The target was ribosomal protein S18 acetylase RimI from Devosia.

Target sequence: MVWFQLLIDEPMTSSRIRAAAASDLDALIDLEFAAFTADRISRRSWHSLIESLSATIIVAEIGGQVAGSAVLLFNQKTSVARVYSLAVSAPARGQGLGARLLESAIEKAERRGLRFVRLETRVDNMTAQRLFETCGFVPFERTATYYEDGTDALRYQRVLPGIGAAGSLQ

Starting binder: MKFSREELREIALKELEKLGIDIDPDFFEILFDFYYYEGAIEVEEDYITFYMEPIPGIPKFEVKIR

Computed backbone of the complex, before any changes:
């Protein structure tokens, strides 16, 4: 038995979901630049998001490189988490990273005792809509002319059972 | 009394400035948009409560309007 045969028997690919760190800023900026043409998050805003207690950034890695991200905002008063941004790099698409990022976002909202996870997309973005529905999100609102080009938004939510929500707070 | 989105935005920014809180403007817009559309701003007779974190660990701030 030799070292190189152990390498041959290892899984060929795996992805890892983790919280972002300040060392991820360059990779997050590059990922978002490639994924979006407008409404990009500035370096200063990335710093603020990392430090905020009302936000979290989730990173998906493949082979030690950032291949996807989600920006999650929280509001305890309204019991809502919002997926503000969800990005998967073009080379990493088709590997289920979007679903894994959304499931991680749902888990983080559940840990905070929140009742809703919400997001929106263009009514003509069928790929995003299928992803959300596959992850248990349901459409609940259509907002007319939400985007600058006049396109409507379709808003999705997933209702969560809050940990201890029925009787453990006080 | 009713306030437009832009009126509420300006009220919040002026209060943060008065409190000496230096919030990144683009970050403020991300949070304000979320909080406005999710109903996290309560308008009362004498004050407005913004249920948005002005600095880490502070869950809300209030602005007196009368």
């Amino acid at each position: 038995m030799v070292w190189f045969q152990l390498l041959i028997d290892e899984p060929m690919t795996s992805s890892r979901i983790r919280a972002a760190a300040a060392s991820d800023l360059d990779a997050l900026i590059d990922l978002e630049f490639a994924a979006f043409t407008a409404d990009r998050i500035s370096r200063r805003s990335w710093h603020s998001l990392i430090e905020s207690l009302s936000a979290t950034i989730i990173v998906a890695e493949i082979g030690g490189q950032v291949a996807g991200s989600a920006v999650l905002l929280f509001n305890q008063k309204t019991s809502v988490a919002r997926v503000y941004s969800l990005a998967v790099s073009a080379p990493a698409r088709g590997q289920g990273l979007g679903a894994r990022l959304l499931e991680s976002a749902i888990e983080k909202a559940e840990r905070r005792g929140l009742r809703f996870v919400r997001l929106e997309t263009r009514v003509d973005n069928m790929t995003a809509q299928r992803l959300f529905e596959t992850c248990g999100f349901v459409p609940f609102e259509r907002t007319a002319t939400y985007y600058e080009d006049g396109t409507d938004a379709l808003r999705y939510q997933r209702v969560l059972p809050g940990i201890g929500a029925a009787g453990s707070l006080q | 009394m009713k306030f437009s989105r832009e009126e509420l935005r300006e009220i919040a920014l002026k209060e943060l400035e008065k409190l000496g809180i230096d919030i990144d403007p683009d970050f403020f817009e991300i949070l304000f948009d979320f909080y406005y559309y999710e109903g996290a701003i309560e308008v009362e007779e004498d004050y407005i409560t913004f249920y948005m974190e002005p600095i880490p660990g502070i869950p809300k701030f209030e602005v007196k309007i009368r």

All structures and binding outcomes here were computed, not measured.

## Mutant 1: I30L and E42R

The binder's I30 packed against target L73 and Y84, and its E42 formed a salt bridge with target K77. Modeling suggested that, with I30L and E42R, the binder lost much of its affinity. No reliable pose emerged. Arginine may have repelled K77, though neither replacement was isolated.

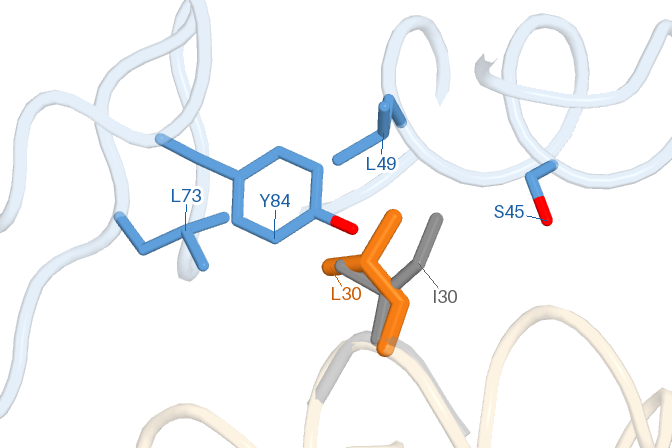
I30L near target L49, L73 and Y84, with the old side chain gray, the new one orange and target residues blue. The close-ups each come from a single predicted structure, whose polar contacts are dashed; only those that persist from model to model count as bonds in the text.

## Mutant 2: D24S and F27Q

Binder D24 paired with target R44, while F27 lay against target S48 and L49. Following D24S and F27Q, the binder was predicted to bind far less tightly. It could not be placed confidently, perhaps because polar glutamine was a poor substitute for the ring.

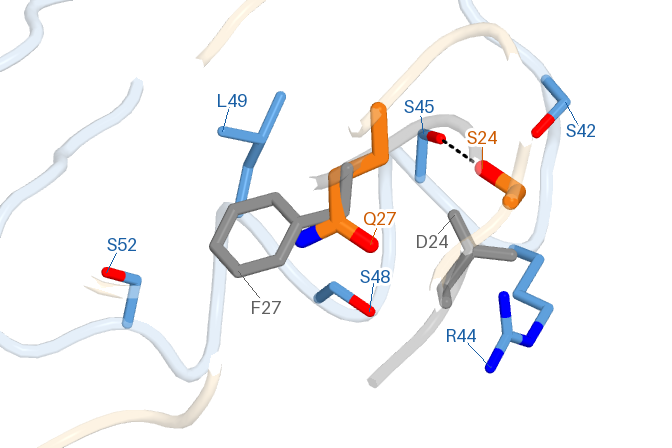
D24S and F27Q near target R44, S45, S48 and L49.

## Mutant 3: D24V and P54G

Besides pairing with target R44, binder D24 hydrogen-bonded to target S45; P54 had no steady partner. D24V with P54G helped predicted binding and became the running best. Valine kept only the packing on R44, but binder D26, D33 and Y37 gained contacts with target S42, Y146 and T143, respectively. Glycine's flexibility may have let the binder settle differently.

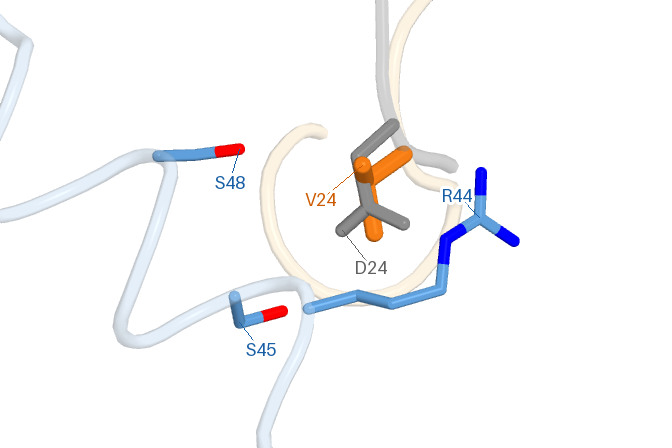
D24V near target R44, S45 and S48.

## Mutant 4: V24D and E38D

Binder V24 rested on target R44, and E38 bridged target R118 and R155. With V24D and E38D, modeling suggested roughly unchanged affinity, so the running best stood. D24 regained its salt bridge, and the shorter D38 still reached both arginines, suggesting that either acid fitted there.

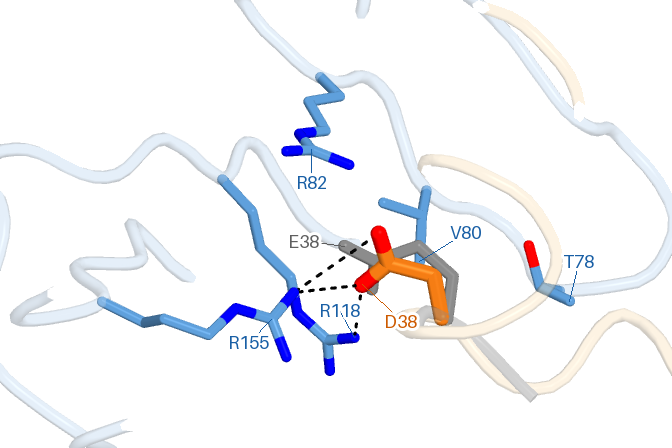
E38D near target V80, R118 and R155.

## Mutant 5: F27T and I30L

Binder F27 covered target S45, S48 and L49, while I30 touched target I41, L73 and Y84. After F27T and I30L, the binder was expected to bind much more weakly. The pose was unresolved; threonine was probably too small to replace the ring, though leucine may have contributed.

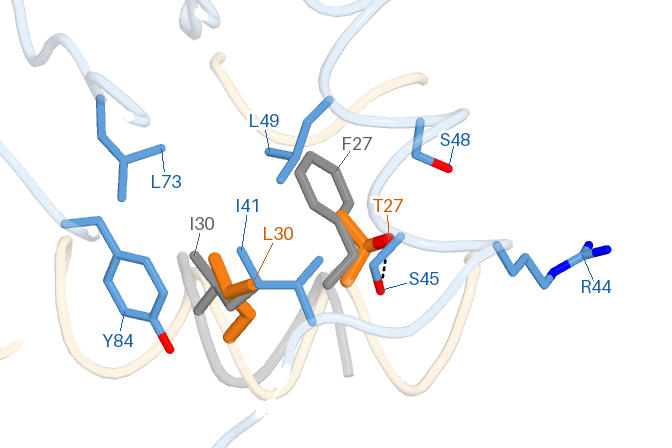
F27T and I30L near target S48, L49, L73 and Y84.

## Mutant 6: D26S and Y51E

Binder D26 hydrogen-bonded to target S42, and Y51 leaned on target K77. Together, D26S and Y51E hindered predicted binding. Serine kept its partner and E51 paired with K77, but binder E42 lost that salt bridge and Y37 lost target T143 and R155. The new ion pair may merely have displaced the old one.

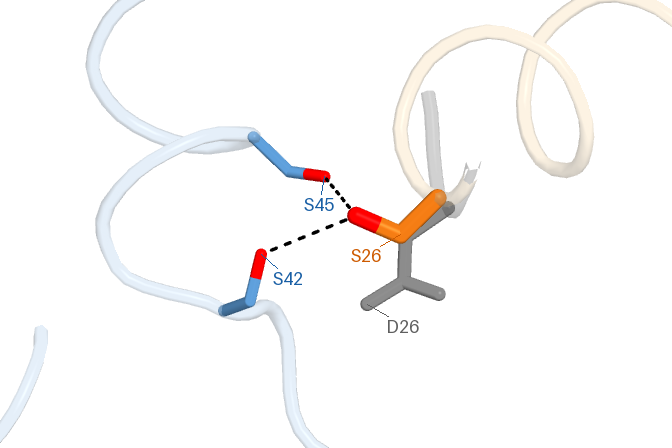
D26S near target S42 and S45.

## Mutant 7: A40K and E53Y

Binder A40 grazed target N75 and T78, while E53 hydrogen-bonded to the backbone of target Q76 and K77. Modeling suggested a large affinity loss upon A40K and E53Y. No dependable pose was found. Tyrosine may have forfeited those bonds, and lysine added positive charge near a basic surface.

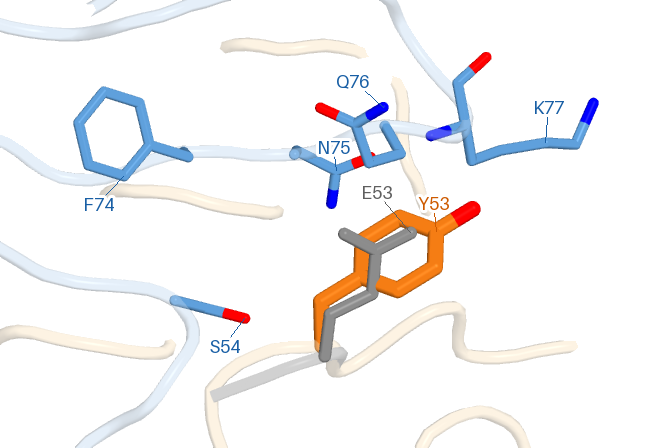
E53Y, laid onto the earlier design's pose, near target N75, Q76 and K77.

## Mutant 8: D33M and E53D

Binder D33 engaged target R82 and Y146, and E53 held the target's Q76–K77 loop. Following D33M and E53D, predicted binding was far weaker. Methionine kept only the packing on Y146, and D53 had no lasting contact, probably because it was too short.

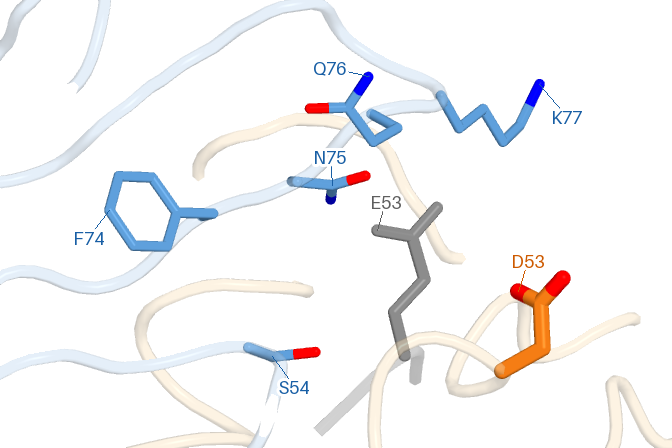
E53D near target N75, Q76 and K77.

## Mutant 9: F27K and E38V

Binder F27 reached target L49, and E38 paired with target R118 and R155. F27K with E38V greatly hindered modeled binding. Lysine hydrogen-bonded to target S48 but missed L49, while valine packed on target T78 and V80 without salt bridges. Each replacement seemed mismatched to its surroundings.

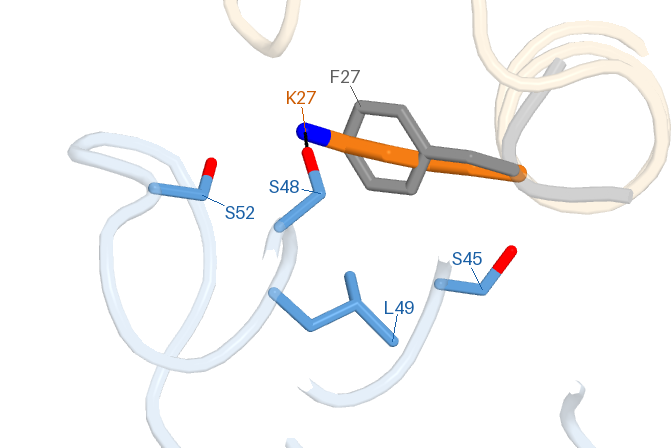
F27K near target S45, S48 and L49.

## Mutant 10: Y51F and E53Y

Binder Y51 touched target N75 and K77, beside E53 on the same target loop. Modeling suggested that Y51F and E53Y lowered affinity. F51 preserved the tyrosine's contacts, whereas Y53 kept only a backbone bond to target S54, making the lost glutamate the likelier cause.

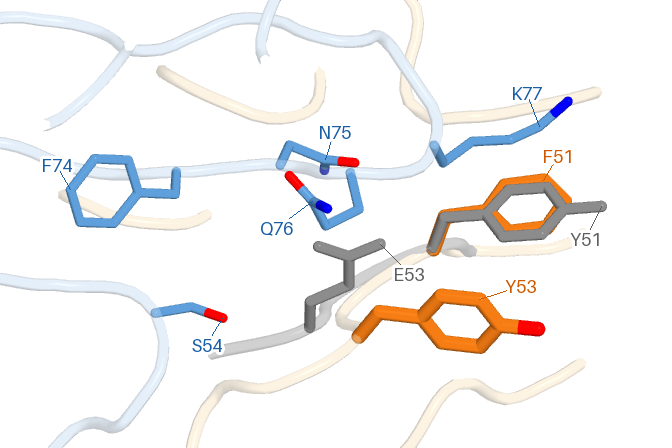
Y51F and E53Y near target S54, N75, Q76 and K77.

## Mutant 11: E17D and E38D

Binder E17 had no steady target contact, and E38 sat against target V80, R118 and R155. Following E17D and E38D, the binder was predicted to bind more tightly and became the running best. The contacts were unchanged and did not explain the gain; E38D had also appeared in the neutral mutant 4.

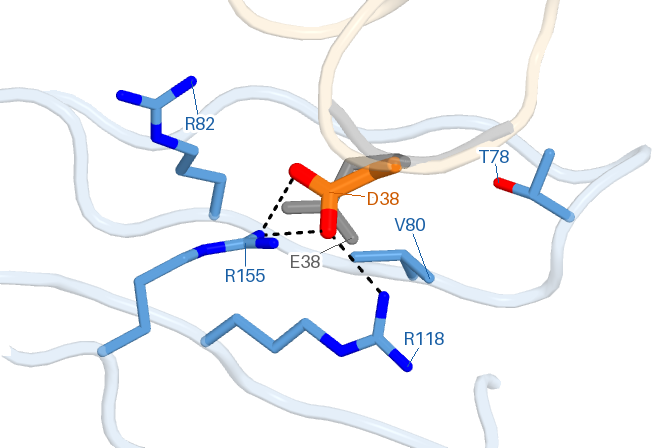
E38D near target V80, R118 and R155.

## Mutant 12: I30A and G39A

Binder I30 packed on target I41, L73 and Y84, while G39 brushed target T78. I30A with G39A strongly hindered predicted binding. A30 reached only Y84, and binder D26 lost its bonds to target S42 and S45. The helix probably shifted to fill the gap.

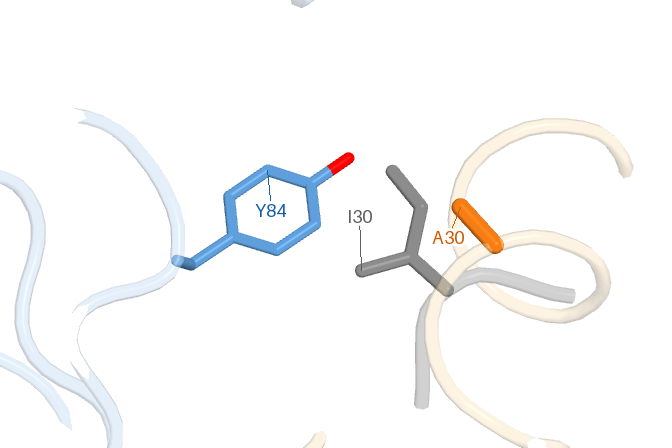
I30A near target Y84, with the old binder laid onto the new pose.

## Mutant 13: L13K and V24D

Binder L13 had no regular target partner, and V24 touched target R44. Modeling suggested that affinity fell sharply upon L13K and V24D. The pose shifted, with D24 taking target S42 from binder D26. Since D24 had been tolerated earlier, lysine may have disturbed the binder's own fold.

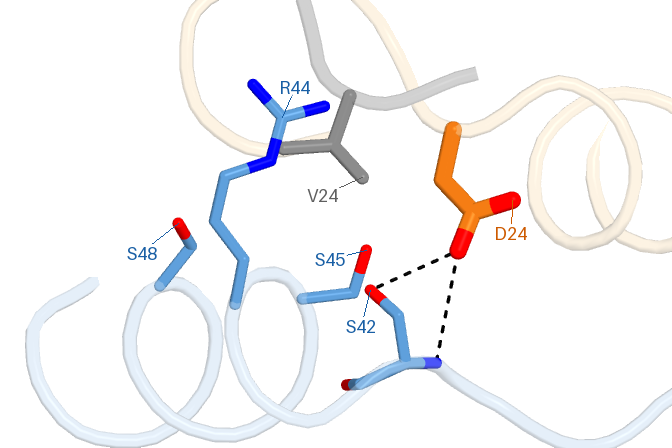
V24D near target S42, R44 and S45.

## Mutant 14: Y37K and G39A

Binder Y37 lay on target T143 and Y146, and G39 skimmed target T78. After Y37K and G39A, much weaker binding was expected. Lysine paired with target E120 but left T143 and approached target R82, which likely repelled it. G39A, shared with mutant 12, could also have been costly.

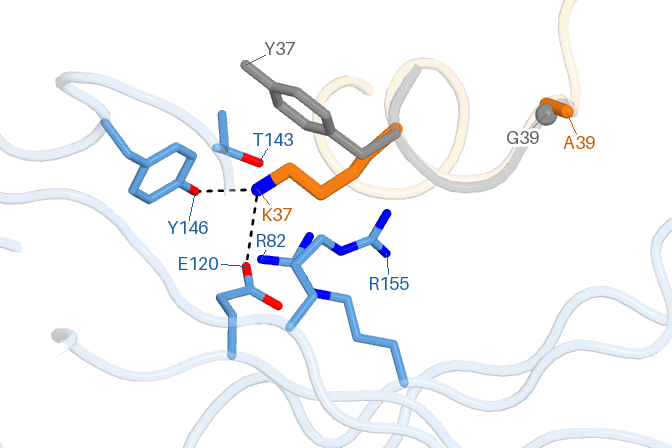
Y37K and G39A near target R82, E120, T143 and Y146.

## Mutant 15: D38E and Y51R

Binder D38 bridged target R118 and R155, while Y51 rested on target K77. D38E with Y51R severely hindered computed binding. E38 kept both bridges, but R51 put positive charge beside K77, and binder E42 lost its pairing there. Repulsion was the likelier culprit.

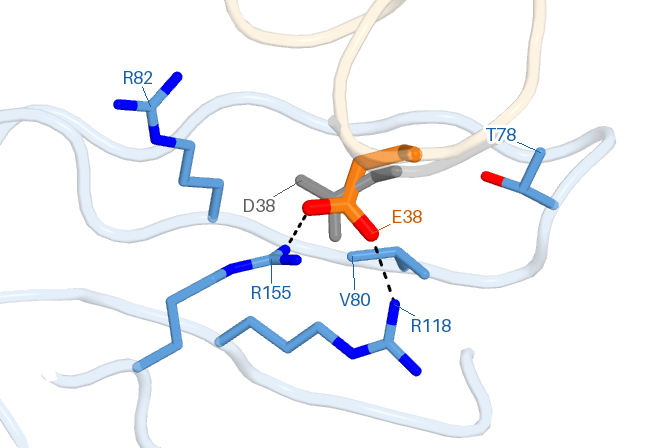
D38E near target V80, R118 and R155.

## Mutant 16: Y35L and P59N

Binder Y35 only grazed target N75, and P59 made no steady contact. Modeling suggested that Y35L and P59N raised affinity, and this mutant became the running best. Neither new residue added a contact, so any benefit may have arisen within the binder.

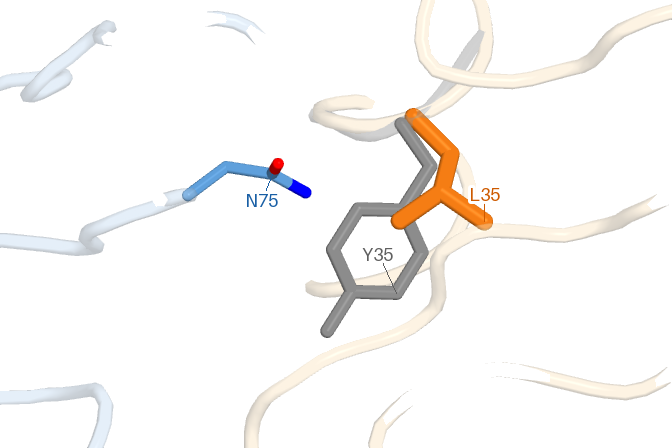
Y35L near target N75.

## Mutant 17: I30L and E53S

Binder I30 touched target L73 and Y84, and E53 bonded to the backbone of target Q76 and K77. Following I30L and E53S, the binder was predicted to bind less tightly. Leucine added target L49, but serine bonded only to target F74, and binder F34 slipped off target V80. Serine's short reach may have outweighed the extra packing.

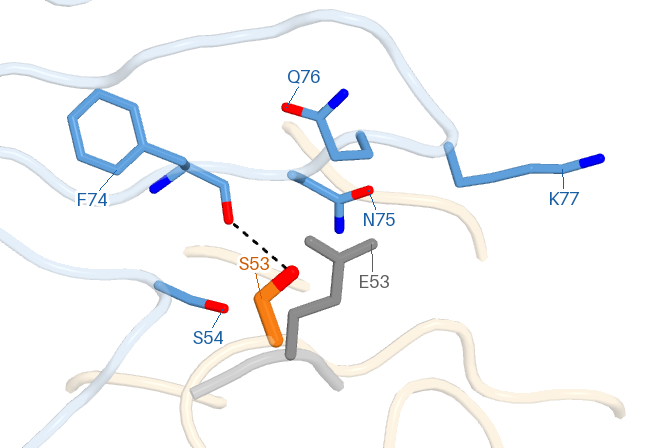
E53S near target F74, Q76 and K77.

## Mutant 18: F27V and F34L

Binder F27 covered target S45, S48 and L49, and F34 spanned target L73, F74, N75, V80 and R82. F27V with F34L hindered predicted binding badly. Valine retained only S45, and leucine only L73 and R82. Both were apparently too small for these broad surfaces.

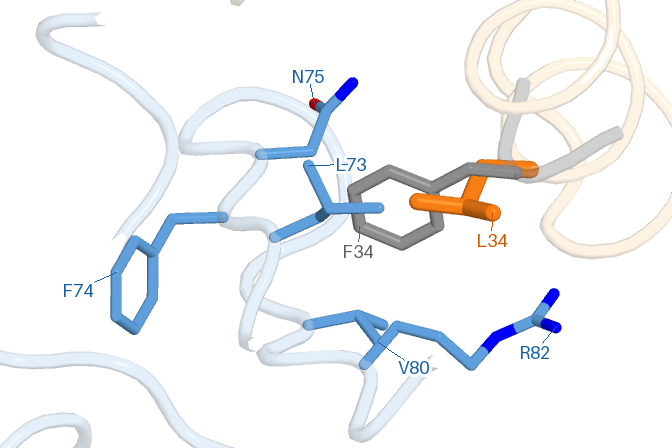
F34L near target L73, F74, N75, V80 and R82.

## Mutant 19: P25E and E42A

Binder P25 brushed target R44, and E42 paired with target K77. Modeling suggested that affinity was about the same with P25E and E42A, so the running best stayed. Neither new residue held a contact, which suggested that this salt bridge was dispensable.

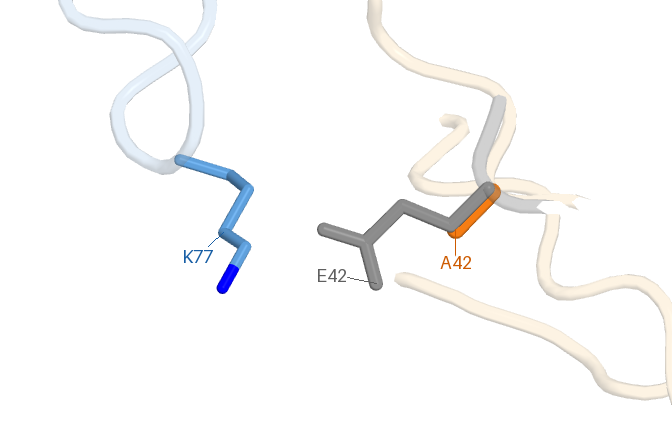
E42A near target K77.

## What the predictions favored

The best design was mutant 16, carrying E17D, D24V, Y35L, E38D, P54G and P59N. It had a confidently modeled interface and far better predicted binding than the start.

Final binder: MKFSREELREIALKELDKLGIDIVPDFFEILFDFLYYDGAIEVEEDYITFYMEGIPGINKFEVKIR

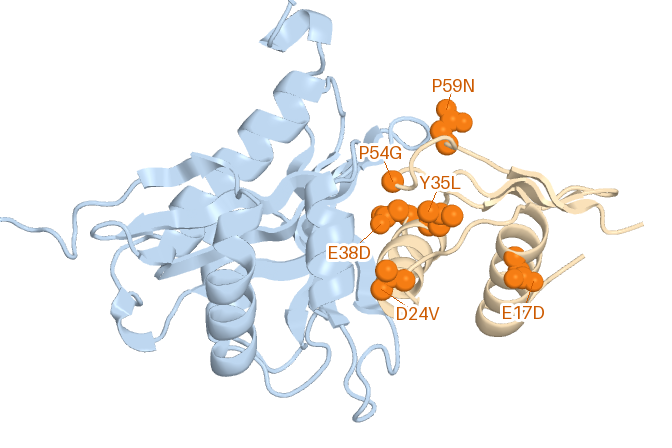
The final complex, with the target pale blue, the binder pale orange and side chains differing from the start as orange spheres.

Replacements came in pairs, so these preferences were inferences. The predictions favored large hydrophobic side chains along the binder's second helix: F27 against target S48 and L49, I30 against target L73 and Y84, F34 against target L73–N75 and V80, and Y37 against target T143 and Y146.

Around them, the models favored acids: binder D26 for target S42 and S45, D33 for target R82, and aspartate or glutamate at 38 for target R118 and R155. The target's N75–K77 loop suited an aromatic ring at binder position 51 and a full-length glutamate at 53. Salt bridges from binder positions 24 and 42 appeared optional.

The predictions argued against shrinking the hydrophobic anchors, replacing binder E53, or placing positive charge near target K77 and R82.